Q: The target is an archaeal BRCT domain-containing protein, possibly just one domain of it: MVSVGYITIKIKNSKWYFENIRRRSILGTKKFLYVGEIQDPIKGKMEIEVMAKNTIDLKKIVKAYILRLL

The starting nanobody, numbered sequentially, is: QVQLQESGGGLVQAGGSLRLSCAASGTTSSIDGMGWYRQAPGKEREFVATITIDGVARYADSVKGRFTISRDNAKNTVYLQMNSLKPEDTAVYYCAVSLLGVFRGAGAADYWGQGTQVTVSS

In silico complex, binder last:
């Protein structure tokens, strides 16, 4: 897997971090598997795995996921 | 709308084996990832295993080396081979699909099966 870094997601008055992001290509698709940790202000670190086309797509998907948790 | 139909649960003695199956049907252009979760009485639903469309598997630490996830993309079916079963594996096992694209995490799945009971007696 290849390191990607981190992204910051702002939702209303909260900041969320998706960090230690690593990725690999998914054979037969135009997508990557991104693996990293969501830093929840209350629950702490949670590892998630996300299929996304790129980091722009990844941010949208991770934001939608966080909104599902709230 | 994706429908998930699980089978293969049952009662088995410790050290035994079971194979779970879950067939996915419905109108979807892609099922990038499929997985299994379980819930024991009085506990929260927990991750067991996921598999990507290209066949790469990930496992909870508690099942590594004993459980094997696989999939048949032609049949839109995911399997869980459970070997060396322990009483602690007793739970309702749920098949799960994510259309959002998030695997492994609380609230990751968009569709759940109805569950199949696995009971491991000593």
């Amino acid at each position: 897997m290849v390191s990607v870094g981190y992204i910051t997601i702002k939702i209303k008055n909260s900041k969320w971090y998706f960090e230690n992001i690593r990725r690999r290509s998914i054979l037969g698709t135009k997508k990557f598997l991104y693996v990293g940790e969501i830093q929840d202000p209350i629950k702490g670190k949670m590892e998630i795995e996300v299929m996304a086309k790129n980091t722009i797509d990844l941010k949208k998907i991770v934001k939608a996921y966080i909104l599902r948790l709230l | 709308q994706v429908q998930l139909q699980e089978s293969g649960g049952g009662l088995v003695q410790a050290g035994g084996s079971l194979r779970l199956s879950c067939a996915a049907s419905g109108t979807t252009s892609s099922i990038d990832g499929m997985g299994w979760y379980r819930q024991a009485p009085g506990k929260e639903r927990e991750f067991v295993a996921t598999i990507t469309i290209d066949g790469v598997a990930r496992y909870a630490d508690s099942v590594k080396g004993r459980f094997t996830i696989s999939r048949d993309n032609a049949k839109n079916t995911v399997y869980l081979q459970m070997n060396s079963l322990k009483p602690e594996d007793t739970a309702v096992y749920y098949c799960a699909v994510s259309l959002l694209g998030v695997f492994r995490g609380a609230g990751a799945a968009d569709y759940w099966g109805q569950g199949t009971q696995v009971t491991v007696s000593s």

A: All structures here are computer models, and every effect on binding is predicted from them rather than measured.

Q: What does G to Q at position 105 of the nanobody do?

A: It is predicted to impair binding. G105, in CDR3, only grazes the target's E47, I48 and Y65. With glutamine, no reliable binding arrangement emerges, perhaps because the long side chain lacks room.

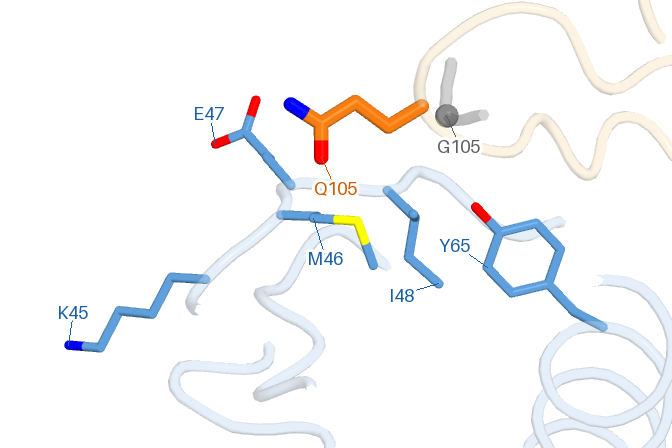
G to Q at position 105, overlaid on the incumbent's pose, with the old residue gray, the new orange, and target residues including E47, I48 and Y65 blue. These views use one predicted model apiece and draw its polar contacts as dashes; the text counts only contacts that most of the models share.

Q: And A to G at position 109?

A: It is predicted to be tolerated, with essentially no change. This CDR3 alanine skims target R68, whereas glycine hydrogen-bonds to it through the backbone. However, binder A108 loses its own bond to R68, and binder T52 stops touching target M51. The incumbent stays.

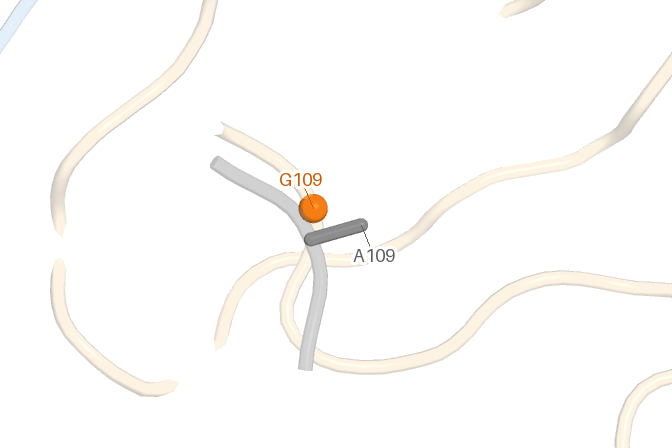
A to G at position 109, with no target residue close enough to draw.

Q: What about R to S at position 104?

A: That is a predicted loss. R104 in CDR3 forms salt bridges with target E47 and E49. Serine, short and neutral, cannot supply these, and the variant's placement is uncertain.

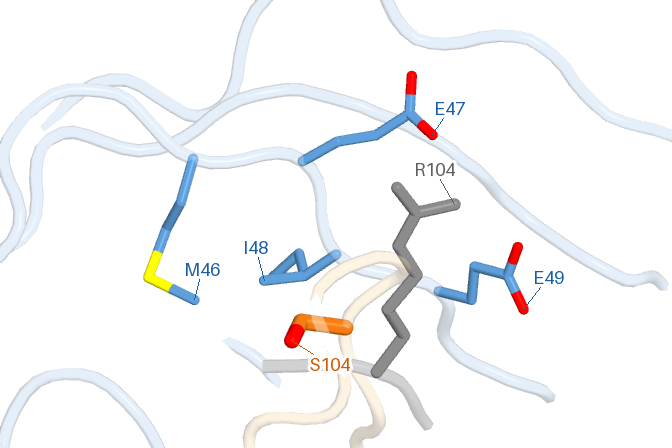
R to S at position 104, beside target E47, I48 and E49.

Q: How does A to S at position 108 fare?

A: The variant is predicted to bind more weakly. The backbone of CDR3's A108 hydrogen-bonds to target R68. Serine could in principle do the same, so that contact does not explain why the modelled pose becomes unreliable.

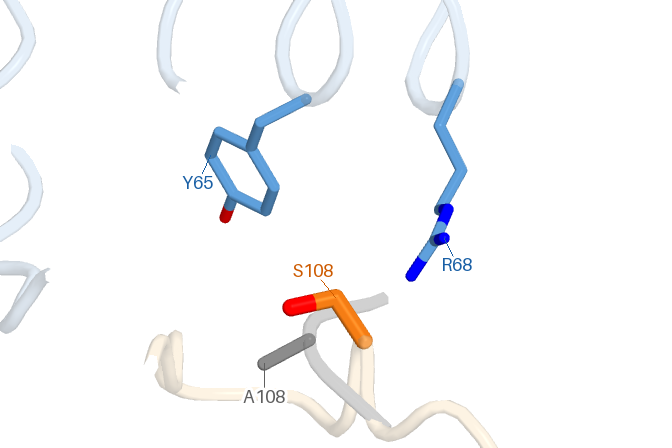
A to S at position 108, overlaid on the incumbent's pose near target Y65 and R68.

Q: What happens with V to H at position 102?

A: It is predicted to destabilize the complex. V102 in CDR3 nestles against target V50 and Y65. Histidine yields no dependable pose, and its polar ring probably suits that hydrophobic patch poorly.

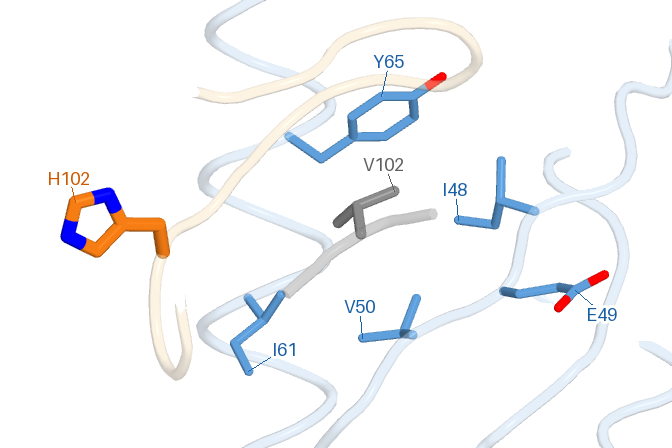
V to H at position 102, overlaid on the incumbent's pose near target V50 and Y65.

Q: And G to V at position 105?

A: This replacement is predicted to be damaging. Glycine's light contact with target E47, I48 and Y65 gives way to an uncertain pose. Valine is nonpolar, but its branched side chain may be too wide here.

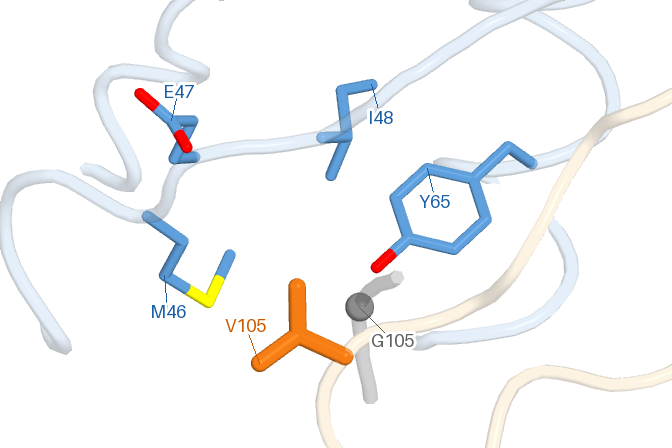
G to V at position 105, overlaid on the incumbent's pose near target E47, I48 and Y65.

Q: What does D to E at position 110 do?

A: It is predicted to impair binding. D110 in CDR3 makes a salt bridge with target R68. Glutamate keeps the charge but gives no convincing complex, suggesting that side-chain length matters too.

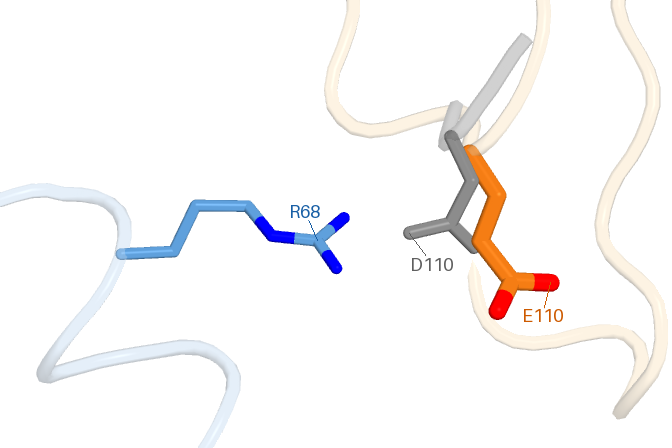
D to E at position 110, overlaid on the incumbent's pose beside target R68.

Q: How about F to R at position 103?

A: The result is a predicted loss. F103 in CDR3 rests against target E49 and M51, and pairs backbone to backbone with E49. Arginine leaves the pose unresolved, possibly because a charged group is a poor partner for methionine.

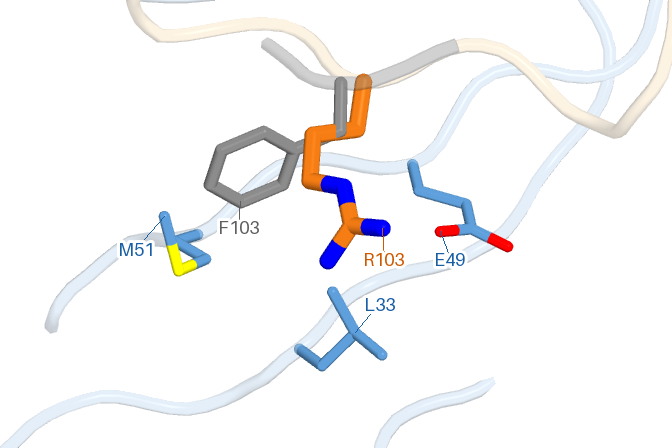
F to R at position 103, with target L33, E49 and M51.

Q: And G to E at position 105?

A: Binding is predicted to weaken, and no trustworthy pose is found. Where glycine just brushes the target, glutamate would add bulk and a negative charge near target E47.

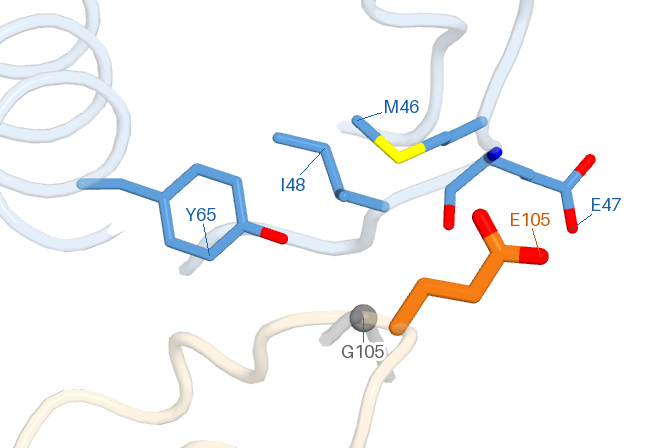
G to E at position 105, overlaid on the incumbent's pose near target E47, I48 and Y65.

Q: What comes of T to E at position 52?

A: It is predicted to destabilize the complex. T52 in CDR2 hydrogen-bonds to target R24 and touches M51. Glutamate might seem a natural partner for arginine, yet its placement is unclear. It may be too long, or be repelled by target E49.

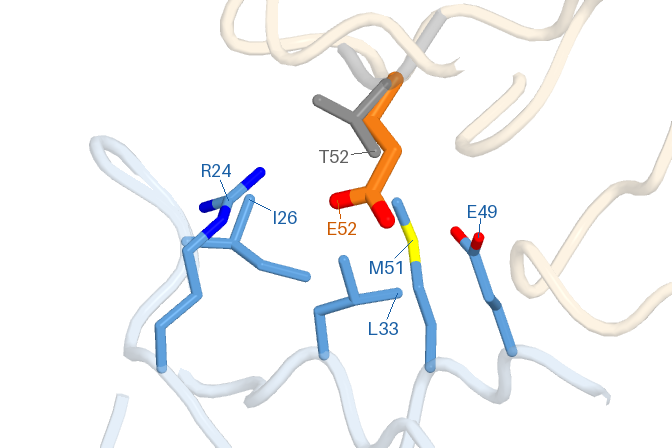
T to E at position 52, overlaid on the incumbent's pose near target R24, E49 and M51.

Q: What about G to Y at position 105?

A: It is predicted to be damaging. The variant has no well-defined pose, and a ring plausibly overfills the space glycine leaves beside target E47, I48 and Y65.

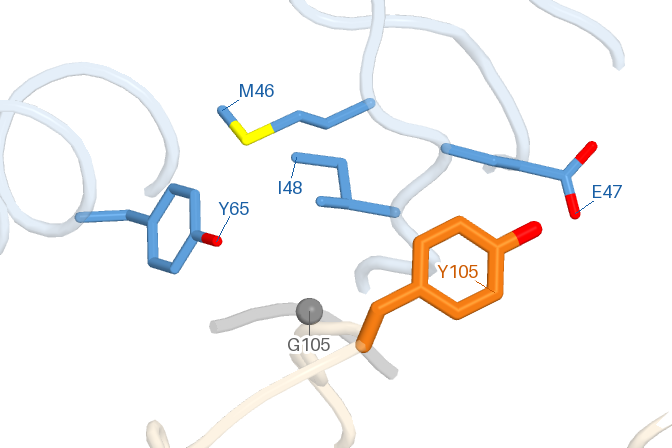
G to Y at position 105, overlaid on the incumbent's pose near target E47, I48 and Y65.

Q: And V to A at position 102?

A: The variant is predicted to bind more weakly, and where it sits is doubtful. Alanine offers less surface than valine to target V50 and Y65. Together with histidine, this suggests the site wants both nonpolar character and enough volume.

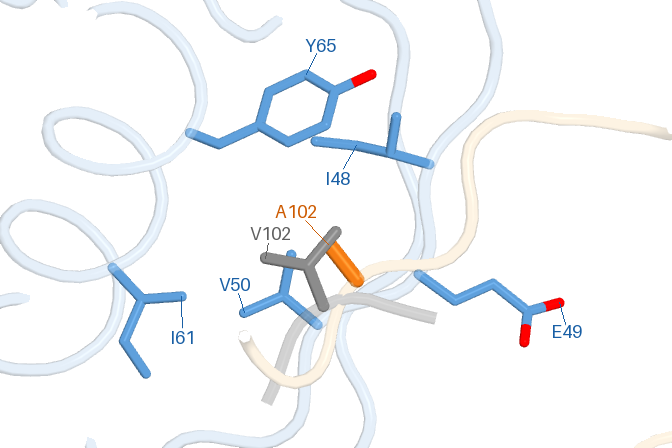
V to A at position 102, with target I48, V50 and Y65.

Q: What does F to L at position 103 do?

A: It brings a large predicted gain, and this variant becomes the incumbent. Leucine keeps the backbone bond to target E49 and the packing against M51. Packing against E49 disappears, as does binder T52's contact with M51. These changes do not explain the gain, though a smaller aliphatic side chain may simply fit better.

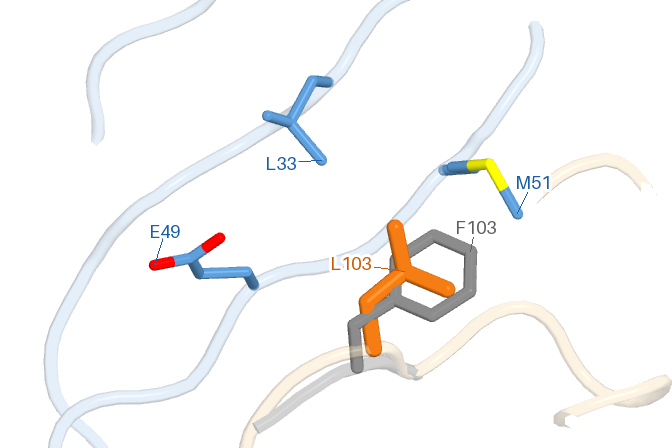
F to L at position 103, with target L33, E49 and M51.

Q: With L103 carried forward, how does D to Y at position 54 fare?

A: It is predicted to impair binding. D54 in CDR2 forms a salt bridge with target R24, touches I26 and L27, and hydrogen-bonds to L27's backbone. Tyrosine instead lies against target I26, T29, K31 and M51. Binder T52 regains M51, but it and binder V56 lose R24, while binder R58 approaches that like charge. The new packing apparently cannot make up for the polar network around R24.

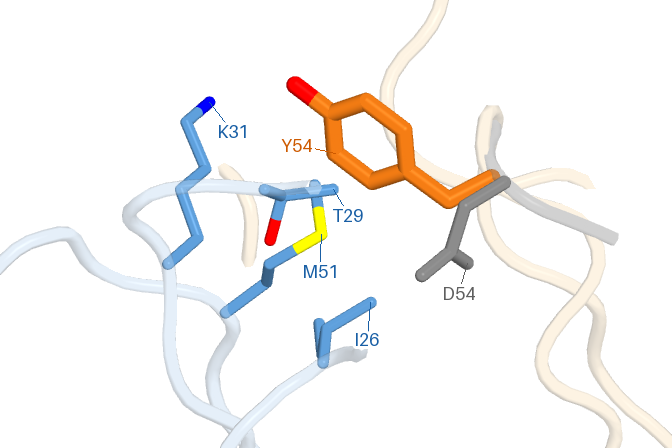
D to Y at position 54, with the incumbent overlaid on the new pose near target I26, T29, K31 and M51.

Q: And L to Y at position 103?

A: That is a large predicted loss. Leucine pairs with target E49's backbone and leans on M51, whereas tyrosine gives no credible pose. With phenylalanine and arginine also trailing leucine, the site seems to prefer a moderately sized, nonpolar side chain.

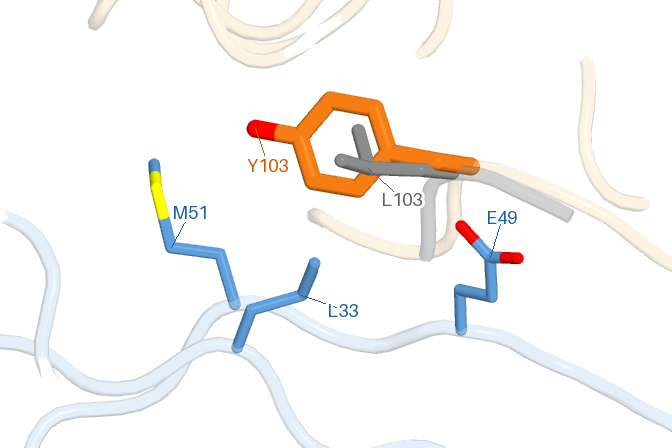
L to Y at position 103, with target L33, E49 and M51.

Q: What happens with G to A at position 105?

A: It is predicted to be advantageous, and the variant takes over as incumbent. Glycine hardly met the target, but alanine packs against Y65. Binder A108 now also touches Y65, and binder V102 reaches target I48. Backbone hydrogen bonds are lost from binder R104, A106 and G107 to target E49, Y65 and R68, respectively. A methyl group seems to fill a space too tight for the larger replacements.

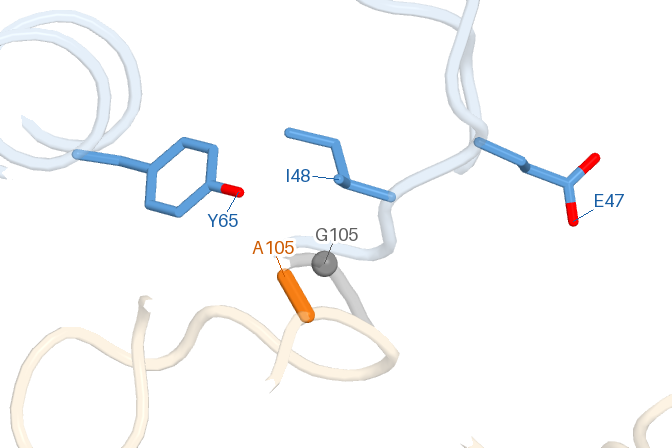
G to A at position 105, with target E47, I48 and Y65.

Q: With L103 and A105 in place, what about T to V at position 50?

A: The variant is predicted to bind much more weakly. T50 in CDR2 hydrogen-bonds to target E49, while valine makes no lasting contact. Binder A106 regains its bond to target Y65 and binder R58 moves away from the like-charged target R22, but packing on target V35 and I48 is lost. Since valine resembles threonine in shape, the missing hydroxyl is the likely cause.

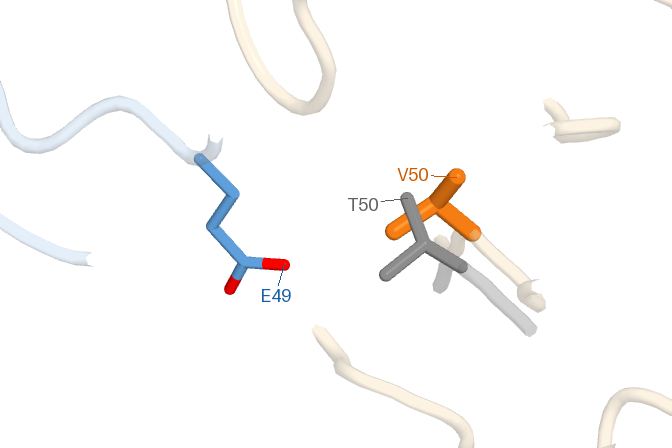
T to V at position 50, beside target E49.

Q: Which design is best overall?

A: The one combining F to L at position 103 with G to A at position 105. It is predicted to bind much more tightly than the start, although its modelled interface is only moderately certain.

Its sequence is: QVQLQESGGGLVQAGGSLRLSCAASGTTSSIDGMGWYRQAPGKEREFVATITIDGVARYADSVKGRFTISRDNAKNTVYLQMNSLKPEDTAVYYCAVSLLGVLRAAGAADYWGQGTQVTVSS

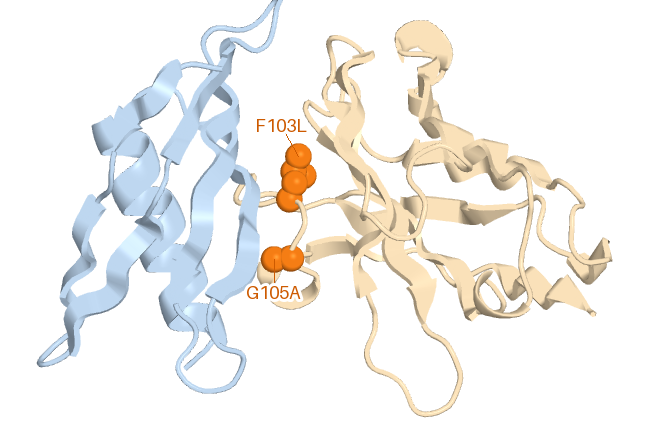
The final complex, with the target pale blue, the binder pale orange, and the replaced side chains L103 and A105 as orange spheres.

Q: What does this target want from a binder?

A: The predictions favor a CDR3 whose backbone pairs with the target strand at E49 and M51, supported by well-sized nonpolar side chains: valine at 102 against target I48, V50 and Y65, leucine at 103 against M51, and alanine at 105 against Y65. Binder L100, never varied, lies along the target helix.

Around that core, they favor matched polar partners: binder R104 and R58 for target E47 and E49, a hydroxyl at binder position 50 for E49, binder T52 and D54 for target R24, and binder D110 for target R68.

They disfavor side chains larger than alanine at 105, rings or arginine at 103, histidine or alanine at 102, and serine at 108. They also argue against removing those polar partners, or lengthening 52 or 110 to glutamate, even where the charge looks suitable.